Interviewer: An arginine sits between a tryptophan and a leucine on a strand of our target, a PqqD family protein from a Candidatus Aenigmatarchaeota archaeon.

The target sequence is: MENEFLMKRPLKASSLKVIEYIGGLYATFDGERYWRLEKWAWEILKLCDGKKSVAEIARIIAEDVQMSFEETIKGLKPILEEFEKAGFIKYV

The binder is a nanobody, numbered sequentially along its chain, and starts as: QLQLVESGGGLVQAGGSLRLSCTASGRTDYMGWFRQGPGKEREFVARIRWSDGSTYYADSVKGRFTISRDNAKNTLYLQMNSLKSEDTAVYYCAADEESRGSAYVGLLSWGKGTRVTVSS

In silico complex, binder last:
């Protein structure tokens, strides 16, 4: 397990607009390119406040979904990688 | 790469009706319609979840527009009734692009759009 990753603090981009409709969520920076955003992904993104470490986020999720910390980190890592790839987060 | 082709746009008088079609080269679980009016940002109109057929509409079109699908033709429809001048826009068919590495985020693919003009 990479301890450096666990101490990183993801921050959701302030320019990202998230549009909630009944039955769906969509994200866009510019009103031209859109991503569909799953509800679970949005819940994780809301935790990315630049103050919580990845470890702290993982503990919140693990308690909420009743999973081990290690299993939660395993699932969270690829999600955060996709967020960073899309520009939804940066690490501060 | 998913391809989306819209058709059915045109000029129609207020109070009239128009049916838009969108043919997709493949299937995704979510397909829908967005529109962009003159000087406005693109906005959600309606969507359908392919797996269970559930539909959702923007408040501005609810009760006037109906989204539907034809699984055999891999085609999405938007029936637009009681059209208003405010409905003038380019209408875009949208669907999840097939993506790798994430079940939580899907980039949308768009068609080129079909223009709807509602005259008074």
């Amino acid at each position: 397990m990479e301890n450096e990753f666990l101490m990183k603090r993801p921050l959701k981009a302030s320019s990202l607009k998230v549009i909630e409709y009944i039955g769906g969520l969509y994200a866009t920076f510019d009103g031209e390119r859109y991503w569909r955003l799953e509800k679970w992904a949005w819940e994780i993104l809301k935790l990315c406040d630049g103050k919580k470490s990845v470890a702290e986020i993982a503990r919140i999720i693990a308690e909420d979904v009743q999973m081990s910390f290690e299993e939660t980190i395993k699932g969270l890592k690829p999600i955060l990688e996709e967020f960073e790839k899309a520009g939804f987060i940066k690490y501060v | 790469q998913l391809q989306l082709v819209e058709s059915g746009g045109g000029l129609v008088q207020a109070g009239g009706s128009l049916r838009l079609s969108c043919t997709a080269s493949g299937r995704t679980d979510y397909m829908g319609w967005f529109r962009q009016g003159p000087g406005k940002e693109r906005e959600f109109v309606a969507r359908i979840r392919w797996s269970d057929g559930s539909t959702y509409y923007a408040d501005s079109v609810k009760g006037r527009f109906t989204i539907s699908r034809d699984n055999a033709k891999n085609t999405l429809y938007l029936q637009m009734n009681s059209l208003k001048s405010e409905d003038t826009a380019v209408y875009y068919c949208a669907a999840d692009e097939e993506s790798r590495g994430s079940a939580y985020v899907g980039l949308l693919s768009w068609g080129k759009g079909t223009r709807v003009t509602v005259s008074s």

What kind of evidence do we have?

Designer: Every structure and outcome here is a computed prediction, with no laboratory measurement behind it. Each mutant is built on the best design so far and compared with it.

Interviewer: What does Tyr56Thr do to the binder?

Designer: The starting design has no reliable placement on the target, so Tyr56 has no known partners. The mutant ranks about the same and is not kept. Its placement is equally uncertain.

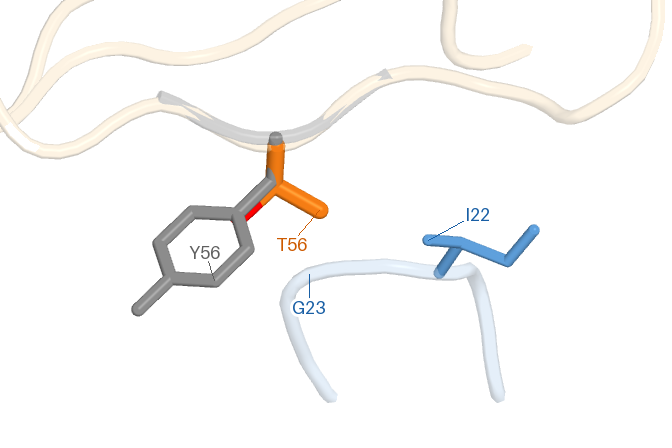
Tyr56Thr near target Ile22 and Gly23, with the old binder overlaid on the new pose, the old side chain gray, the new one orange and target residues blue. Here and below, any dashes link polar atoms that lie close in one sampled model; the text goes by what most predictions agree on, which may be fewer bonds.

Interviewer: And Tyr104Ala with Leu107Gly?

Designer: Neither original residue has dependable contacts. The pair ranks lower, still without a settled pose. Removing two large side chains may cost useful hydrophobic surface, but no contacts confirm that.

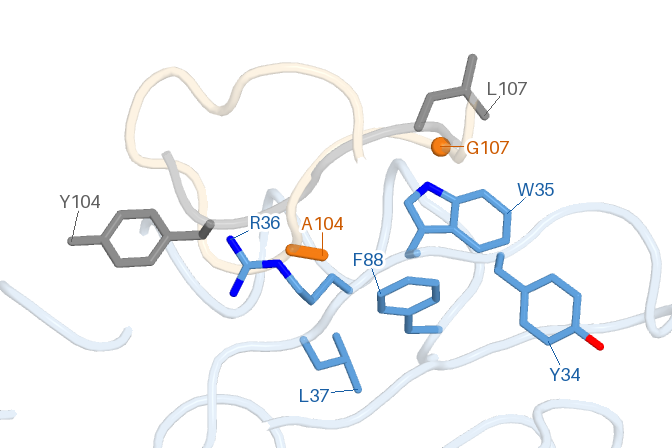
Tyr104Ala and Leu107Gly near target Trp35, Leu37 and Phe88, with the old binder overlaid on the new pose.

Interviewer: What about Asp96Tyr with Tyr104Arg?

Designer: Again, I cannot say what the old residues touch. This mutant also ranks lower. Its position remains unresolved, so neither mutation can be singled out.

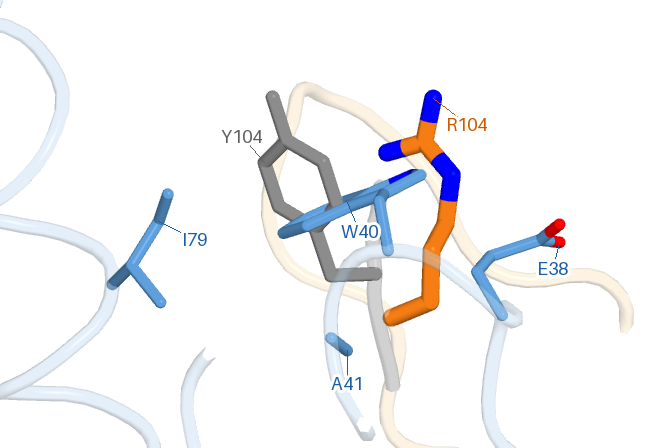
Tyr104Arg with target Glu38, Trp40, Ala41 and Ile79.

Interviewer: How do Tyr30Met and Ala103Leu fare together?

Designer: The partners of Tyr30 and Ala103 are unknown, and replacing them puts the design lower in the ranking. No trustworthy interface emerges to explain why.

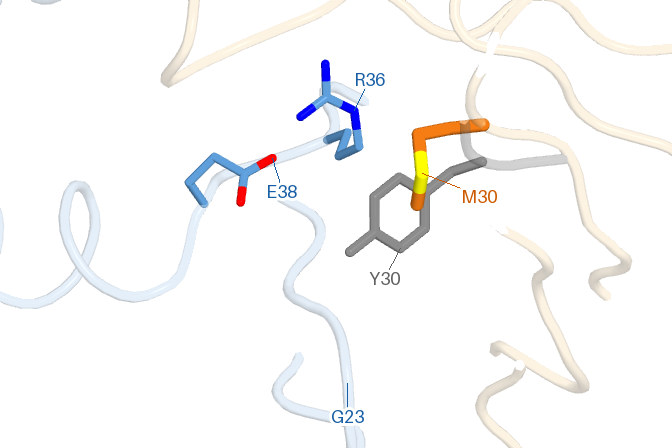
Tyr30Met with target Gly23, Arg36 and Glu38.

Interviewer: Suppose the only mutation is Leu107Phe.

Designer: Leu107 has no assignable contacts in the starting design. Phenylalanine ranks lower and leaves the pose uncertain, so the contacts offer no reason.

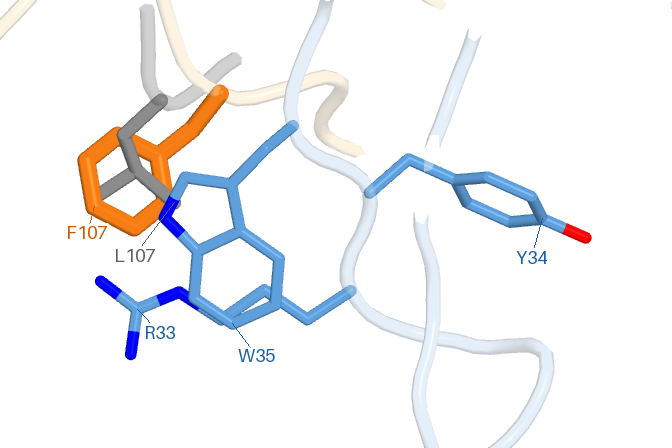
Leu107Phe beside target Arg33, Tyr34 and Trp35.

Interviewer: What happens with Gly106Tyr?

Designer: Gly106 likewise has no known partner. The mutant ranks higher and becomes the best design so far. The binder now has a credible pose, in which Tyr106 forms a backbone-to-backbone hydrogen bond with target Arg36 and rests against target Arg36 and Glu38. Replacing a flexible glycine may help the loop line up with the target strand, while the ring adds contact surface.

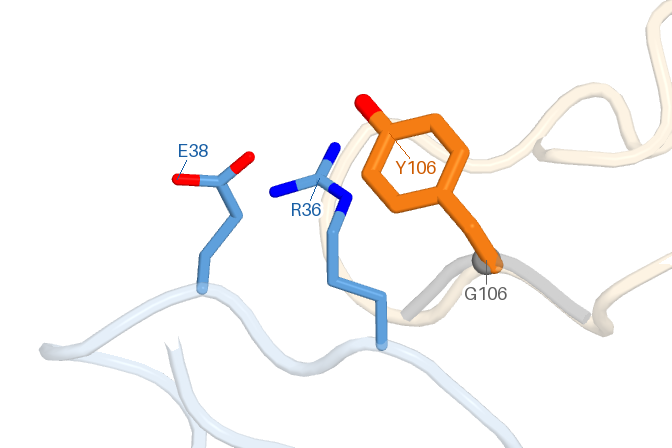
Gly106Tyr with target Arg36 and Glu38.

Interviewer: On that background, what about Tyr104Arg with Leu107Phe?

Designer: Tyr104 lies against target Trp40 and Ile79 and shares a backbone hydrogen bond with target Glu38. Leu107 contacts target Arg33 and Trp35. The mutant ranks far lower, and the pose becomes unreliable again. Arginine probably suits that hydrophobic patch poorly, though Leu107Phe, already unfavorable alone, may contribute.

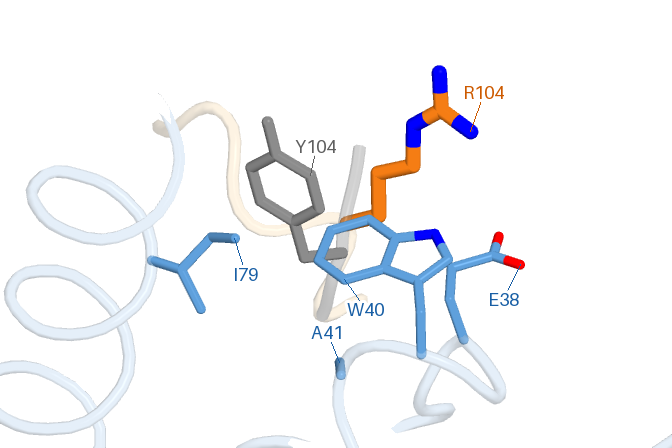
Tyr104Arg near target Glu38, Trp40, Ala41 and Ile79.

Interviewer: And Asp96Gly with Tyr106Phe?

Designer: Asp96 touches target Arg36 and forms a salt bridge with it, while Tyr106 has its backbone bond there and also meets target Glu38. Together the mutations rank far lower, leaving no dependable placement. Losing the charge pair is a plausible cause, but I cannot separate that from losing the tyrosine hydroxyl.

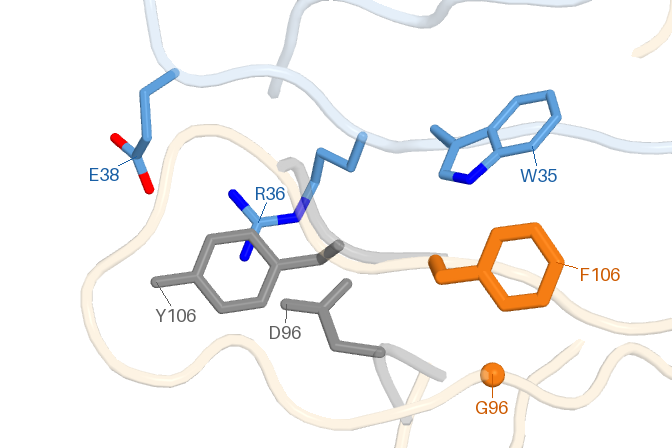
Tyr106Phe and Asp96Gly with target Trp35, Arg36 and Glu38.

Interviewer: How does Val105Leu compare?

Designer: Val105 sits in a largely hydrophobic pocket formed by target Trp35, Leu37, Glu82, Phe83 and Phe88. The ranking is essentially unchanged, so valine stays. Leucine loses Trp35 but keeps the rest, and binder Arg100 is no longer near the similarly charged target Lys85. Those effects may offset each other.

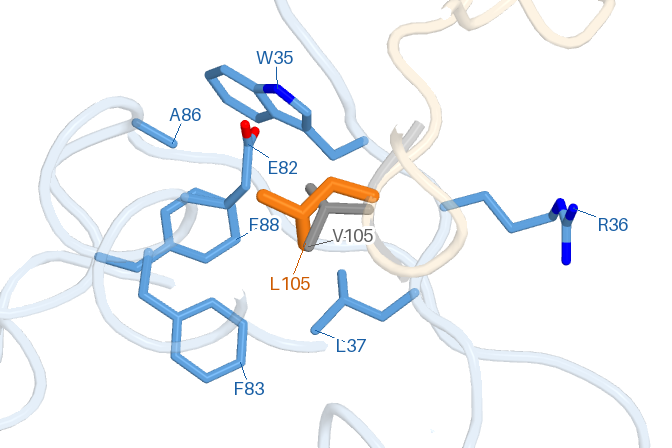
Val105Leu among target Trp35, Leu37, Glu82, Phe83 and Phe88.

Interviewer: What does Asp96Glu do by itself?

Designer: Asp96 holds the salt bridge to target Arg36. With glutamate, the design ranks far lower and can no longer be placed reliably. The charge is the same, so the extra side-chain length probably disturbs the local geometry.

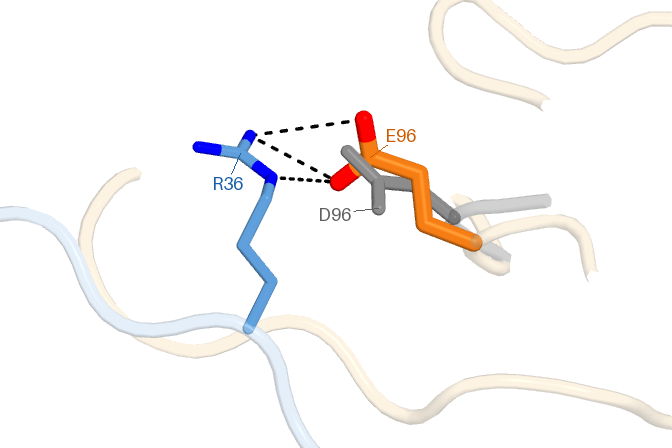
Asp96Glu with target Arg36.

Interviewer: What about Arg47Thr with Val105Ile?

Designer: Arg47 hydrogen-bonds to the backbone of target Gly23, and Val105 occupies the pocket. This pair ranks higher, and both mutations carry forward. Thr47 nestles against target Tyr21 and hydrogen-bonds to target Tyr26, while Ile105 keeps all of valine's partners, including Trp35. A small hydroxyl-bearing residue may suit the tyrosines, and isoleucine may fill the pocket more fully, but either could account for the gain.

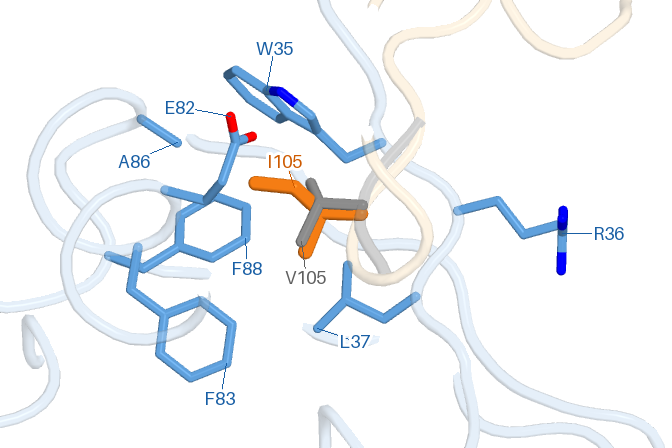
Val105Ile among target Trp35, Leu37, Glu82, Phe83 and Phe88.

Interviewer: And Tyr30Val with Glu97Asp?

Designer: Tyr30 leans on target Arg36, whereas Glu97 has no consistent target contact. The mutant ranks higher, making it the best design so far. Val30 still touches Arg36, and Asp97 still lacks a steady partner. Binder Thr47 now also presses against target Tyr26, and binder Tyr106 leaves target Glu38. Binder Arg49 gains a salt bridge to that glutamate, although it also approaches the positive Arg36. The smaller side chains may let their neighbors settle differently, but neither mutation is isolated.

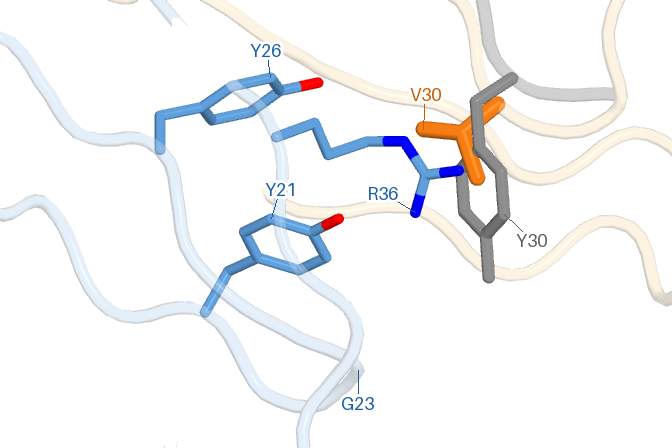
Tyr30Val with target Tyr21, Gly23, Tyr26 and Arg36.

Interviewer: How do Thr47Asp and Ile105Asn fare?

Designer: Thr47 contacts target Tyr21 and Tyr26, and Ile105 fills the pocket, with a backbone hydrogen bond to target Glu82. The result ranks far lower. Asp47 keeps only the hydrogen bond to Tyr26, and Asn105 touches only target Trp35 and Phe88. Farther away, binder Glu41 and Arg42 lose target Gly31. A polar amide in a hydrophobic pocket is a likely cost, as is the lost packing at position 47.

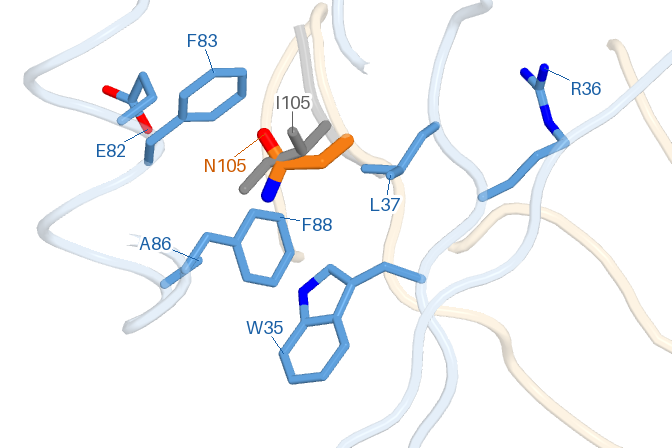
Ile105Asn among target Trp35, Leu37, Glu82, Phe83 and Phe88.

Interviewer: What happens with Thr47Ile and Tyr56Val?

Designer: Both old residues touch target Tyr21, and Thr47 also bonds to target Tyr26. This combination ranks far lower. Ile47 only grazes target Tyr26 and Arg36, Val56 meets target Ile22 and Gly23 instead, and the contacts with target Gly31 disappear. Isoleucine has no hydroxyl for the hydrogen bond, which may explain part of the drop.

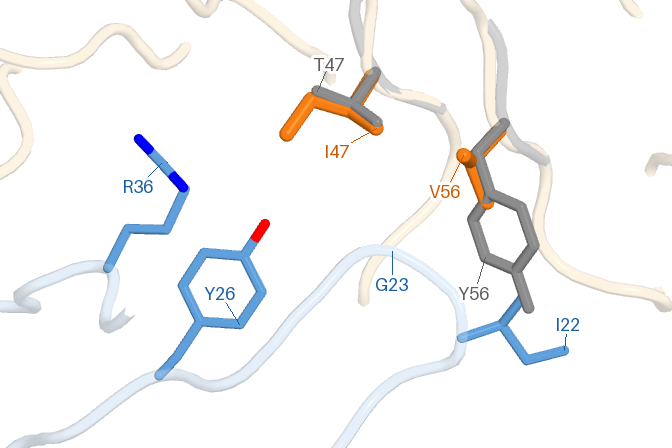
Tyr56Val and Thr47Ile near target Ile22, Gly23, Tyr26 and Arg36, with the old binder overlaid on the new pose.

Interviewer: And Thr47Met alone?

Designer: Threonine sits against the same two target tyrosines, and methionine ranks lower. It keeps Tyr21 but loses both packing and hydrogen bonding with Tyr26, and the contacts with target Gly31 go too. This suggests that threonine's small size and hydroxyl suit the spot.

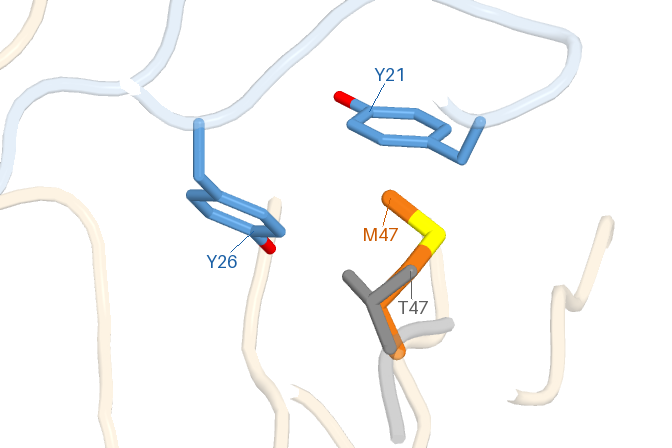
Thr47Met with target Tyr21 and Tyr26.

Interviewer: What about Thr47Phe with Leu108Val?

Designer: Thr47 has its tyrosine contacts, while Leu108 rests on target Tyr26 and Tyr34 and pairs with the latter's backbone. The mutant comes out far lower. Phe47 touches only target Tyr21. Val108 keeps leucine's contacts and adds target Trp35, but binder Phe34 loses target Tyr34, and target Gly31 is released again. I suspect position 47, given the methionine result, though valine's share is unknown.

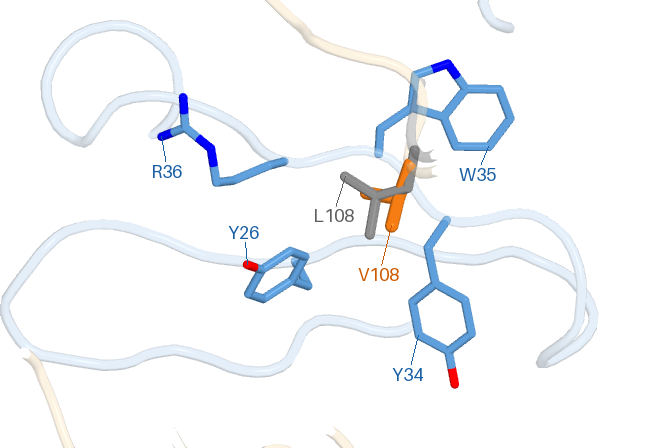
Leu108Val with target Tyr26, Tyr34, Trp35 and Arg36.

Interviewer: How does Val30Gln with Leu108Trp compare?

Designer: Val30 touches target Arg36, and Leu108 spans target Tyr26 and Tyr34. Their replacement ranks far lower. Gln30 retains Arg36. Trp108 keeps the backbone bond and lies along target Tyr34, Trp35 and Arg36, but leaves Tyr26. The binder also loses target Ile19 and Gly31, so the bulky ring may be shifting it, although glutamine could contribute.

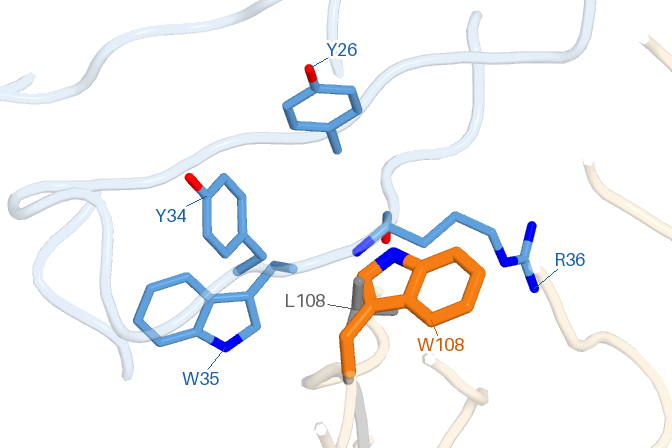
Leu108Trp with target Tyr26, Tyr34, Trp35 and Arg36.

Interviewer: And Val30Tyr with Asp96Glu?

Designer: Both old residues meet target Arg36, valine by packing and aspartate through its salt bridge. The mutant ranks far lower. Both interactions survive, but binder Phe44 loses target Ile19, and binder Thr47 no longer presses against target Tyr26. Since Asp96Glu is also costly alone, the longer acid may make its bridge at the expense of fit elsewhere. The restored tyrosine may add to that.

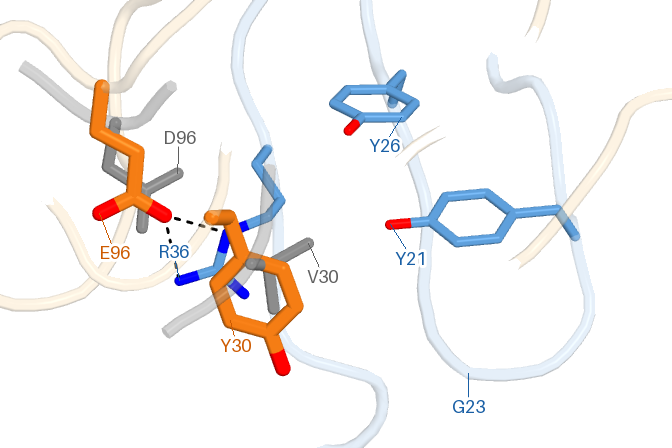
Val30Tyr and Asp96Glu with target Tyr21, Gly23, Tyr26 and Arg36.

Interviewer: Which design is best overall?

Designer: The one carrying Tyr30Val, Arg47Thr, Glu97Asp, Val105Ile and Gly106Tyr. It ranks far higher than the start, and its interface is predicted with moderate confidence.

Its sequence is: QLQLVESGGGLVQAGGSLRLSCTASGRTDVMGWFRQGPGKEREFVATIRWSDGSTYYADSVKGRFTISRDNAKNTLYLQMNSLKSEDTAVYYCAADDESRGSAYIYLLSWGKGTRVTVSS

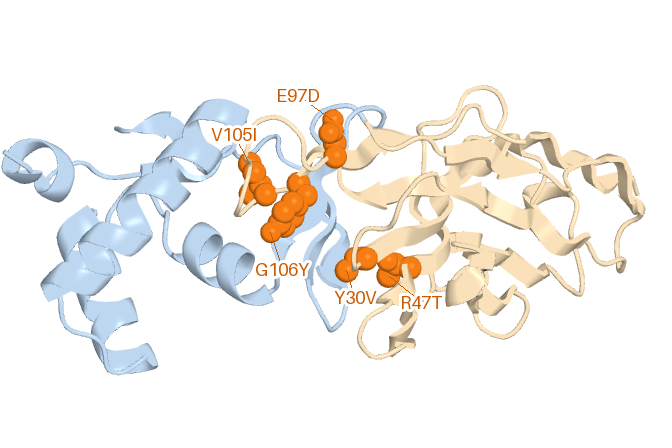
The whole final complex, with the target pale blue, the binder pale orange and side chains that differ from the start as orange spheres.

Interviewer: So what does this target want from a binder?

Designer: The predictions favor a loop that pairs with the target's strand, through backbone hydrogen bonds from binder Tyr106 to target Arg36 and from binder Leu108 to target Tyr34. Tyrosine in place of glycine at 106 is the one gain traceable to a single mutation. Around it, they favor hydrophobic packing: binder Tyr104 against target Trp40 and Ile79, Ile105 in the pocket by target Trp35 and Phe88, and leucines at 107 and 108.

Nearby, they favor compact side chains: aspartate at 96 and valine at 30 facing target Arg36, and threonine at 47 against target Tyr21 and Tyr26.

Single mutations argue against glutamate at 96, methionine at 47 and phenylalanine at 107. Paired mutations suggest, less firmly, avoiding arginine or alanine at 104, a polar residue at 105, an acid or other large hydrophobic residues at 47, and tryptophan at 108.